Designing a minibinder for a GST N-terminal domain-containing protein

The target is a GST N-terminal domain-containing protein from Alphaproteobacteria.

Target sequence: MPQRYPSAKIIVILFYTQNSPFARTARIALREWGQLTGTEERLAANREVDNPVLLFSPVGRVPTIVDGGLVITEARAVFAYIKARAQGSREAPPEVDSWAAVAAEGQIVGFLEGIATWVRENRRAPQERSSFLAAVEHDRMTRCLVHLDELAAERRLPNVREFGGAALASALQLMSMHNLCVGWEASHRNLSEWLNPQLMRPSMLSTQPVI

Starting binder sequence: SSDDDDLWDVFNDEALLALLSPSDREYMRELRERFEAADDDDDDDEIAEIAREVMRVFRRAARRRA

Backbone model:
């Protein structure tokens, strides 16, 4: 009786950390598009040399998805890959919905990146932090909240089944968990009303960040 | 409105509830009973509070798995 590796279906691996809003978008996609069963979510050590993502990608960041010999990194690309797999597509998605959608998604990504930058700065010892850089990112947050609230009022925000929605919901939760822009929900009612049903989705509940 | 439908979906999702400790699953049953009463009464403020409590349950479950 030979012992052999089971002829397992290819296990897709998604590398993540529990507090990365970028990696969270991919985890949301796995759940929203029914791809969790076929994918192993693997916690990447956030520490330096022991980062298992480096075995596959020199970027070493999360999210990173590994599917056989294919390695895809960067949250938008990973989300698109998961969605394409769910839809049975073997081809990269070549098209954009509209230039307006591309523009809104870029603004959402910039909002998320600014919050992540602030969080990273805030992890430094207090005497090492740049108050200037923290203020720049906080000002970005306040400008973005006004704009995103307007988009919500116009019903121009996607839900979390799309990358832009997953990124925005993740960003707003991260912002609130770090006590940034406290009270934003009351002054940006359209945005908070957009957010609340997203938060009750199983994909959002089962991917809560750990701060 | 859609918050009501979302909470019913959560309370009925066995795979989602399986992520919780036994005590948190019991608390979710209590929240479901509160929700049924609030839904019958169209008590939107109570429904919103129940949604916040559901979020807290899943946040502490995430911490346990960390």
């Amino acid at each position: 009786m030979p012992q052999r590796y089971p002829s397992a279906k290819i296990i897709v691996i998604l590398f993540y950390t529990q507090n990365s809003p970028f990696a969270r978008t991919a985890r949301i996609a796995l759940r929203e598009w029914g791809q969790l069963t076929g994918t192993e979510e693997r916690l990447a050590a956030n520490r330096e040399v022991d980062n298992p993502v480096l075995l596959f990608s020199p970027v070493g960041r999360v999210p990173t998805i590994v599917d056989g010999g294919l390695v895809i990194t960067e949250a938008r690309a990973v989300f698109a890959y998961i969605k394409a797999r769910a839809q049975g597509s073997r081809e990269a998605p070549p098209e954009v919905d509209s230039w307006a959608a591309v523009a809104a998604e870029g603004q959402i990504v910039g909002f998320l990146e600014g919050i992540a930058t602030w969080v990273r700065e805030n992890r430094r010892a207090p005497q090492e932090r740049s108050s200037f850089l923290a203020a720049v990112e906080h000002d970005r947050m306040t400008r973005c909240l006004v704009h995103l609230d307007e988009l919500a009022a116009e019903r121009r925000l996607p839900n979390v089944r799309e990358f832009g929605g997953a990124a925005l919901a993740s960003a707003l939760q991260l912002m609130s968990m770090h006590n940034l822009c406290v009270g934003w929900e009351a002054s940006h009612r359209n945005l908070s009303e957009w957010l609340n049903p997203q938060l009750m989705r199983p994909s959002m509940l089962s991917t809560q960040p750990v701060i | 409105s859609s918050d009501d439908d979302d909470l019913w979906d959560v309370f009925n999702d066995e795979a989602l509830l399986a992520l919780l400790s036994p005590s948190d699953r019991e608390y979710m049953r209590e929240l479901r009973e509160r929700f049924e009463a609030a839904d019958d009464d169209d008590d939107d403020d109570e429904i919103a509070e129940i949604a916040r409590e559901v979020m807290r349950v899943f946040r502490r479950a995430a911490r346990r798995r960390a």

All structures here are predicted, and each binding outcome rests on a score computed for the modelled interface, not on a measurement.

What happens when the binder takes the edits Glu33 to Ala and Met55 to Lys? The mutant scores below the starting sequence, which remains the working design. Glu33, on helix 3, has no stable contact, whereas Met55, on helix 4, lies against the target's Leu199, Met200, Leu205 and Gln208. The mutant cannot be placed reliably on the target. A charge in this largely hydrophobic patch is a plausible cause, though the two edits are not separated.

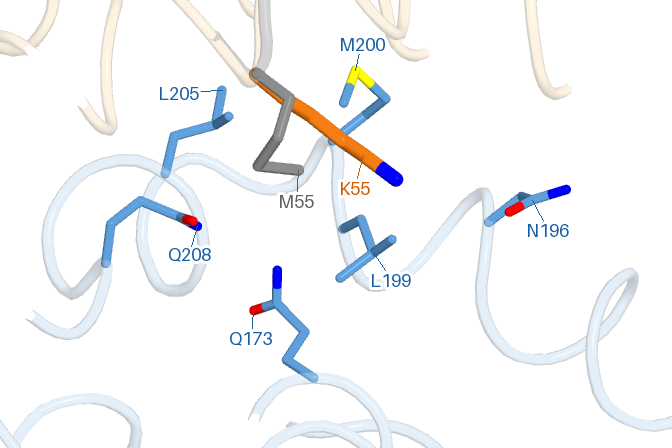
Met55 to Lys, overlaid on the earlier pose near target Leu199, Met200 and Leu205, with the old side chain gray, the new one orange and target residues blue. Here and below, any dashes link polar atoms that lie close in one sampled model; a bond that most other predictions lack is treated as absent in the text.

How does the binder fare with Asn12 to Gly and Met55 to Leu? It scores far above the working design, and both edits are kept. Position 12 makes no lasting contact in either form. Leu55 only grazes the target's Gln173, Leu199, Met200, Leu205 and Gln208, so closer packing does not explain the gain. Leucine may help by being hydrophobic yet less flexible than methionine, or glycine may ease the turn out of helix 1.

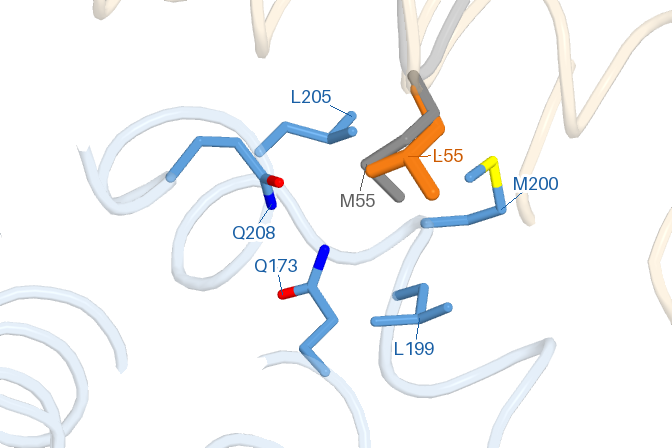
Met55 to Leu beside target Gln173, Leu199, Met200, Leu205 and Gln208.

What does Arg65 to Ala do? This edit is predicted to be very damaging and is dropped. Arg65, at the end of helix 4, only brushes the target's Gln18 and Ser206, yet without it no dependable binding arrangement emerges. Such light contacts do not account for so large a loss; the arginine's charge or its role within the binder may matter.

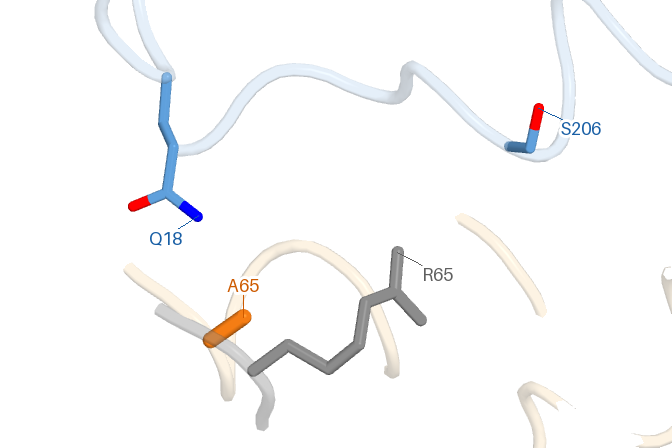
Arg65 to Ala, overlaid on the earlier pose near target Gln18 and Ser206.

What follows from Asp6 to Glu together with Leu16 to Arg? The pair is expected to reduce affinity greatly, and neither edit stays. Glu6 sits more firmly than aspartate against the target's Pro197 and Met200, and binder Arg63 gains packing with target Val210. However, where Leu16 on helix 2 covers the target's Pro202 and Leu205, arginine keeps only Pro202. Binder Leu19, Ala51 and Val54 also lose their respective contacts with target Ser206, Met200 and Leu205. A charged group beside a nonpolar surface may be unsettling the wider interface.

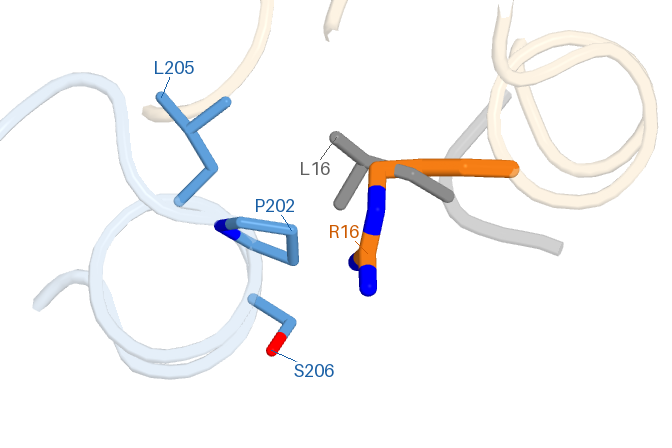
Leu16 to Arg beside target Pro202, Leu205 and Ser206.

Where do Ala51 to Met and Leu55 to Val leave the binder? The mutant is far inferior by the score and is set aside. In the working design, Ala51 rests on target Met200 and Leu55 lightly meets the patch around it; the mutant's placement is too uncertain to assign contacts. Valine is shorter than leucine and less favorable in a helix, while methionine needs more room than alanine, but this pair alone cannot show which matters.

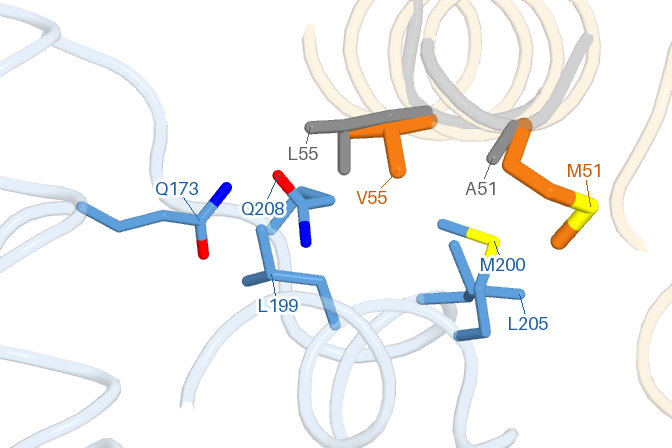
Leu55 to Val and Ala51 to Met, overlaid on the earlier pose near target Leu199, Met200 and Leu205.

How does Leu16 to Phe compare? It scores below the working design, so leucine stays. The ring keeps the contacts with target Pro202 and Leu205 and adds Ser206, but binder Leu19 loses its own hold on that serine. The larger side chain seems to displace its neighbor, suggesting that size matters here as well as hydrophobicity.

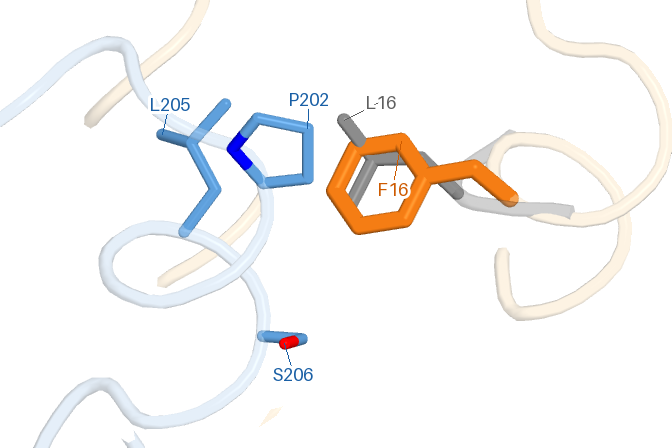
Leu16 to Phe with target Pro202, Leu205 and Ser206.

What is the effect of Asp3 to Leu? The edit is predicted to be advantageous and joins the working design. Near the start of helix 1, aspartate skims target Pro197, whereas leucine makes light contact with target Met200. Neither contact is extensive, so the benefit may come from replacing a charge with a nonpolar group at the edge of a hydrophobic surface.

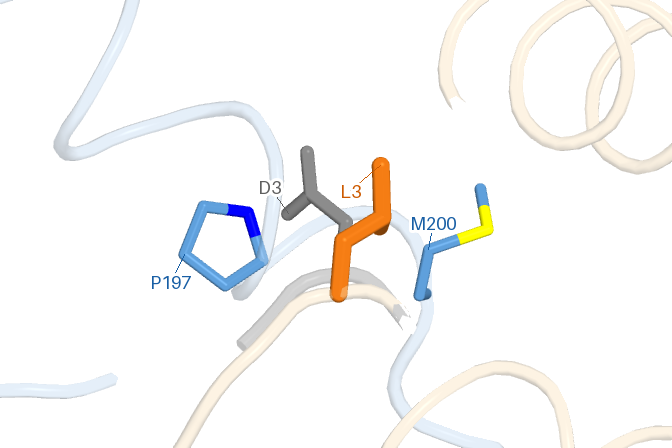
Asp3 to Leu near target Pro197 and Met200.

What comes of Leu3 to Ser with Glu46 to Asp? This mutant scores far below the working design and is discarded. Serine gives up leucine's light touch on target Met200, and position 46 has no consistent target contact with either acid. Losing the nonpolar side chain at position 3 is a reasonable explanation, although aspartate, a poorer helix former than glutamate, could also weaken helix 4.

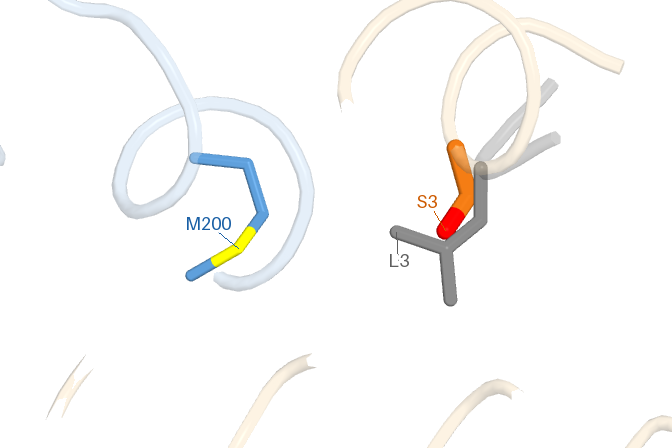
Leu3 to Ser beside target Met200.

How does the binder respond to Arg29 to Glu, Ala48 to Asn, Arg59 to Gly and Arg63 to Lys? The set is predicted to be tolerated, scoring about the same, and the working design is unchanged. Positions 29 and 48 do not steadily engage the target, and Lys63 grazes target Val210 just as arginine does. Arg59 packs against target Met177 and Gln208, while glycine retains only a faint contact with Gln208. Binder Leu55 meanwhile settles onto target Leu199 and Met200, which may offset that loss.

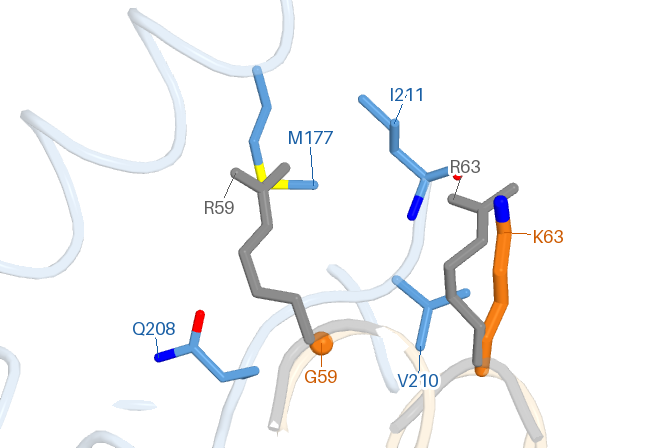
Arg59 to Gly and Arg63 to Lys near target Met177, Gln208, Val210 and Ile211.

What about Leu3 to Tyr and Phe58 to Val? Together they are expected to reduce affinity sharply, and both are dropped. Before the edits, Leu3 brushes target Met200 and Phe58 lies against target Leu205; afterward, the model finds no convincing placement. Valine may be too short to replace the ring, or tyrosine may fit poorly at the edge of the site.

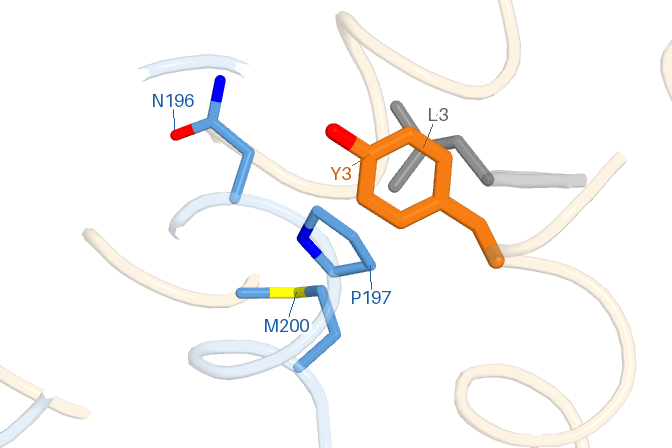
Leu3 to Tyr near target Asn196, Pro197 and Met200.

What do Val54 to Ile and Arg63 to Ile bring? The mutant is superior by the score and becomes the working design. Ile54, one carbon larger than valine, keeps the contact with target Leu205 and also reaches Met200. Ile63 packs against target Val210, which arginine only skims, and binder Leu7 now meets target Met200. Fuller hydrophobic contact probably explains the gain, though neither edit can be credited alone.

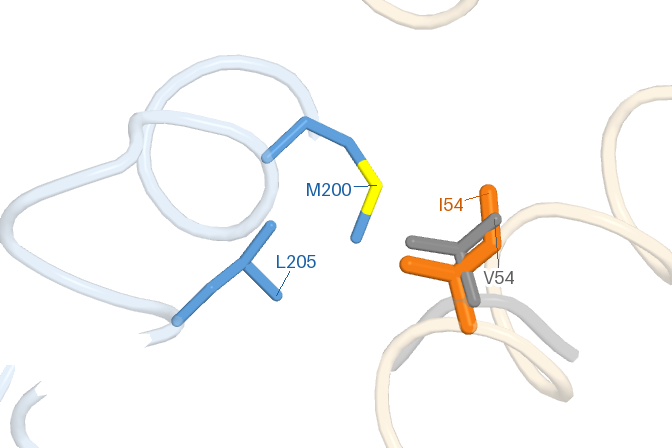
Val54 to Ile beside target Met200 and Leu205.

What happens with Asp13 to Ile, Leu16 to Trp, Ala51 to Glu and Ala62 to Met? The combination is predicted to be severely damaging and is not kept. In the working design, Asp13 grazes target Pro202, Leu16 covers target Pro202 and Leu205, and Ala51 and Ala62 rest on target Met200 and Gln208, respectively. The mutant has no trustworthy docked position. Tryptophan may crowd the site, as phenylalanine seems to, and glutamate would bring a charge against methionine, but the cause remains unresolved.

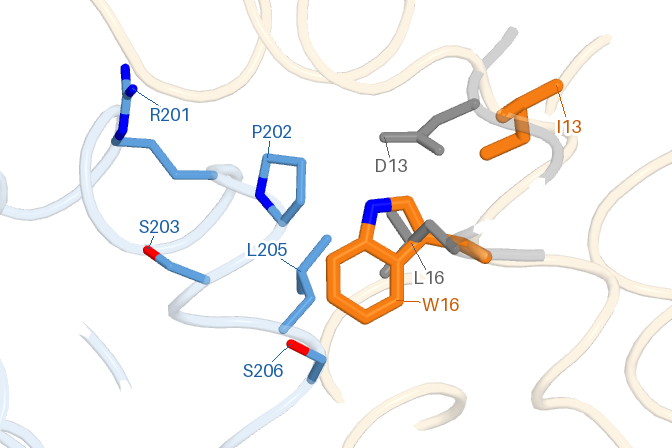
Leu16 to Trp and Asp13 to Ile, overlaid on the earlier pose near target Pro202, Leu205 and Ser206.

How does Leu16 to Ser fare? It is inferior by the score, and leucine is retained. Serine loses target Leu205 and hardly reaches Pro202, although binder Asp6 gains packing against target Pro197. A small polar side chain apparently leaves bare the nonpolar surface that leucine covers.

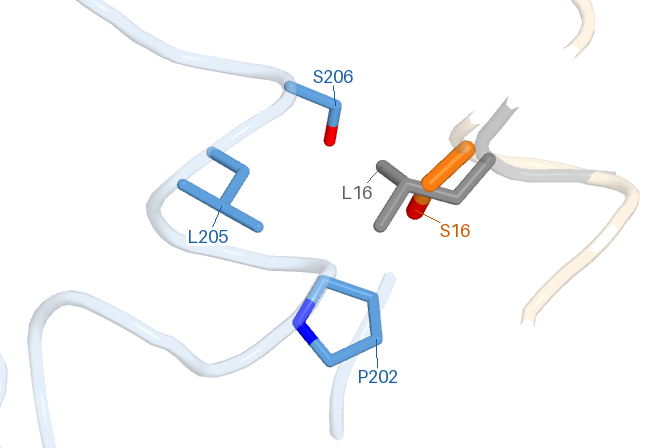
Leu16 to Ser near target Pro202, Leu205 and Ser206.

What does Ala51 to Met do by itself? It scores about level with the working design, which keeps alanine. Methionine holds the contact with target Met200 and adds Asn196, while binder Leu55 gains packing with target Leu199 and Met200. These extra contacts bring no clear benefit. The result also points toward Leu55 to Val as the problem in the earlier pair, though the surrounding design has since changed.

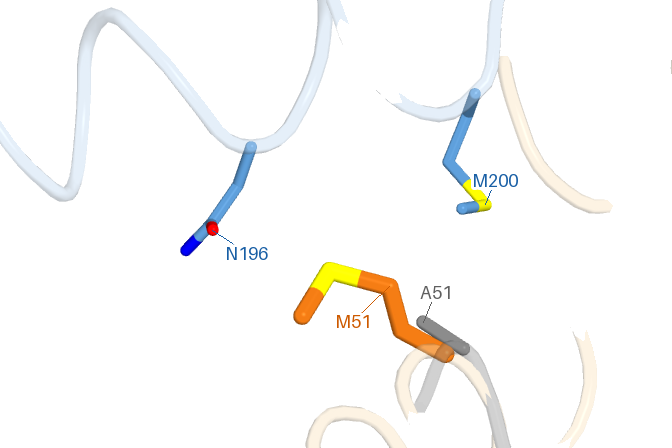
Ala51 to Met beside target Asn196 and Met200.

What results from Leu7 to Ser, Leu55 to Ser, Phe58 to His and Ala62 to Leu? The mutant scores below the working design and is left behind. Ser7 loses target Met200, and Ser55 trades packing against target Gln208 for a backbone hydrogen bond. His58 still meets target Leu205, and Leu62 reaches target Ser206 as well as Gln208.

The binder also shifts. Its Asp45 forms a salt bridge with target Arg189, but its Asp44 approaches the like-charged target Glu193, and its Leu16, Leu19 and Arg59 part from target Leu205, Ser206 and Met177, respectively. The new polar contacts seem not to repay the lost packing.

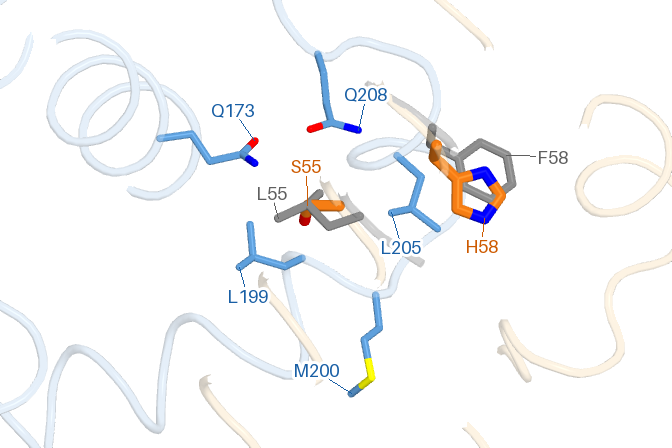
Leu55 to Ser and Phe58 to His near target Leu199, Met200, Leu205 and Gln208.

Where do Ser2 to Pro, Asp6 to Gly, Ser23 to Ala and Ala48 to Leu lead? They are expected to enhance affinity, and all four enter the working design. Pro2 lies against target Pro197 and Leu48 brushes target Asn196, both from positions that previously lack stable contacts. Gly6 keeps aspartate's light touch on target Met200 but not Pro197, and position 23 stays unengaged. Binder Leu3 now packs with target Asn196, and binder Leu55 with target Leu199 and Met200, while binder Arg59 loses its packing with target Gln208. A less polar start to helix 1 may fit better, but no edit is isolated.

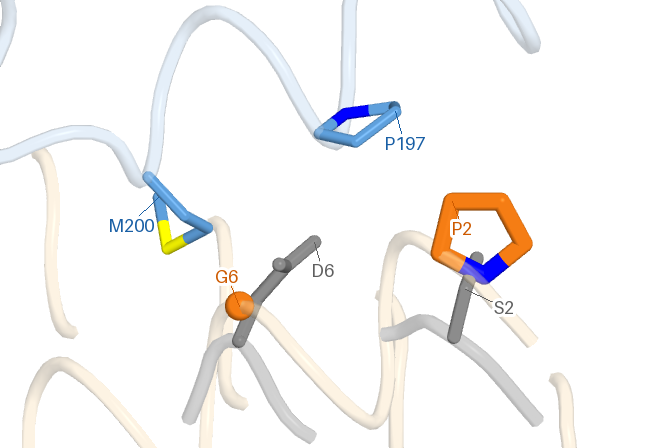
Asp6 to Gly and Ser2 to Pro beside target Pro197 and Met200.

How do Leu3 to Phe, Leu19 to Val, Leu55 to Met and Arg59 to Lys work together? The mutant is far inferior by the score and is not adopted. Phe3 adds target Met200 to its contact with Asn196, and Met55 adds packing and a backbone hydrogen bond with target Gln208. Lys59 exchanges arginine's contact with target Met177 for Val210, and its hydrogen bond moves along the target backbone from Ile211 to Pro209. Meanwhile, binder Val19, Pro2 and Leu16 lose target Ser206, Pro197 and Leu205, respectively. Those losses may outweigh the additions, and restoring methionine also undoes half of an earlier favorable pair.

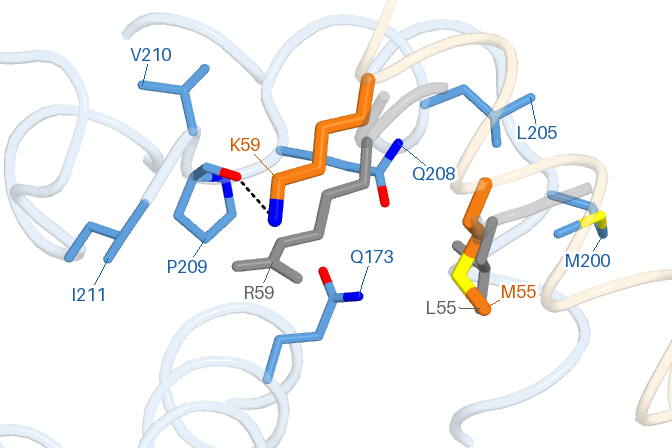
Leu55 to Met and Arg59 to Lys near target Met200, Gln208, Pro209, Val210 and Ile211.

What is the effect of Leu16 to Met? It is predicted to be tolerated, with about the same score, and leucine stays. Methionine covers the same target residues, Pro202 and Leu205, although binder Ile54 loses its contact with Leu205. A nonpolar chain of roughly leucine's size appears to be an adequate substitute.

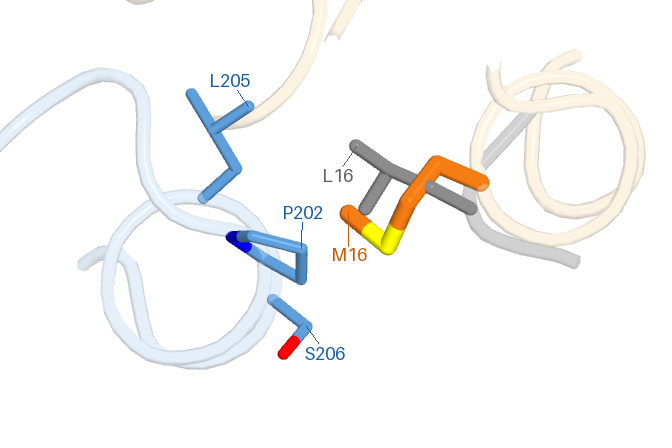
Leu16 to Met beside target Pro202, Leu205 and Ser206.

The best design overall carries Ser2 to Pro, Asp3 to Leu, Asp6 to Gly, Asn12 to Gly, Ser23 to Ala, Ala48 to Leu, Val54 to Ile, Met55 to Leu and Arg63 to Ile. It scores far above the start, and its interface is predicted with confidence.

Final binder sequence: SPLDDGLWDVFGDEALLALLSPADREYMRELRERFEAADDDDDDDEILEIAREILRVFRRAAIRRA

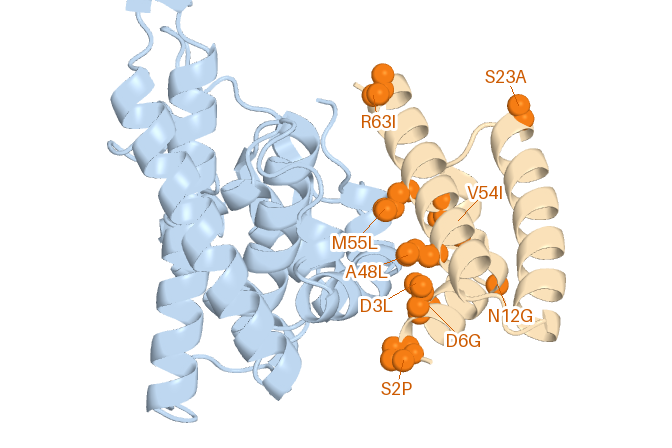
The whole final complex, with the target pale blue, the binder pale orange and side chains that differ from the start as orange spheres.

The predictions favor a mostly hydrophobic binder face centered on the target's Met200 and Leu205. Binder Leu7 and Val10 from helix 1, with Ala51, Ile54, Leu55 and Phe58 from helix 4, cover this patch, and position 51 also accepts methionine. Binder position 16 needs a medium-sized nonpolar side chain, leucine or methionine, over target Pro202 and Leu205, with binder Leu19 alongside on target Ser206.

At the edges, the favored design sets its Pro2, Leu3, Ala62 and Ile63 against target Pro197, Asn196, Gln208 and Val210, respectively. Binder Arg59 reaches target Met177 and the backbone of Ile211 but appears replaceable, whereas binder Arg65 is worth keeping despite its sparse contacts.

The predictions discourage both a bulky ring and a small polar residue at binder position 16. Less certainly, because these edits come in groups, they discourage charges at positions 16, 51 and 55, and smaller or more polar side chains at positions 3, 7, 19, 55 and 58. They favor side chains sized to cover the nonpolar surface without pushing their neighbors off it.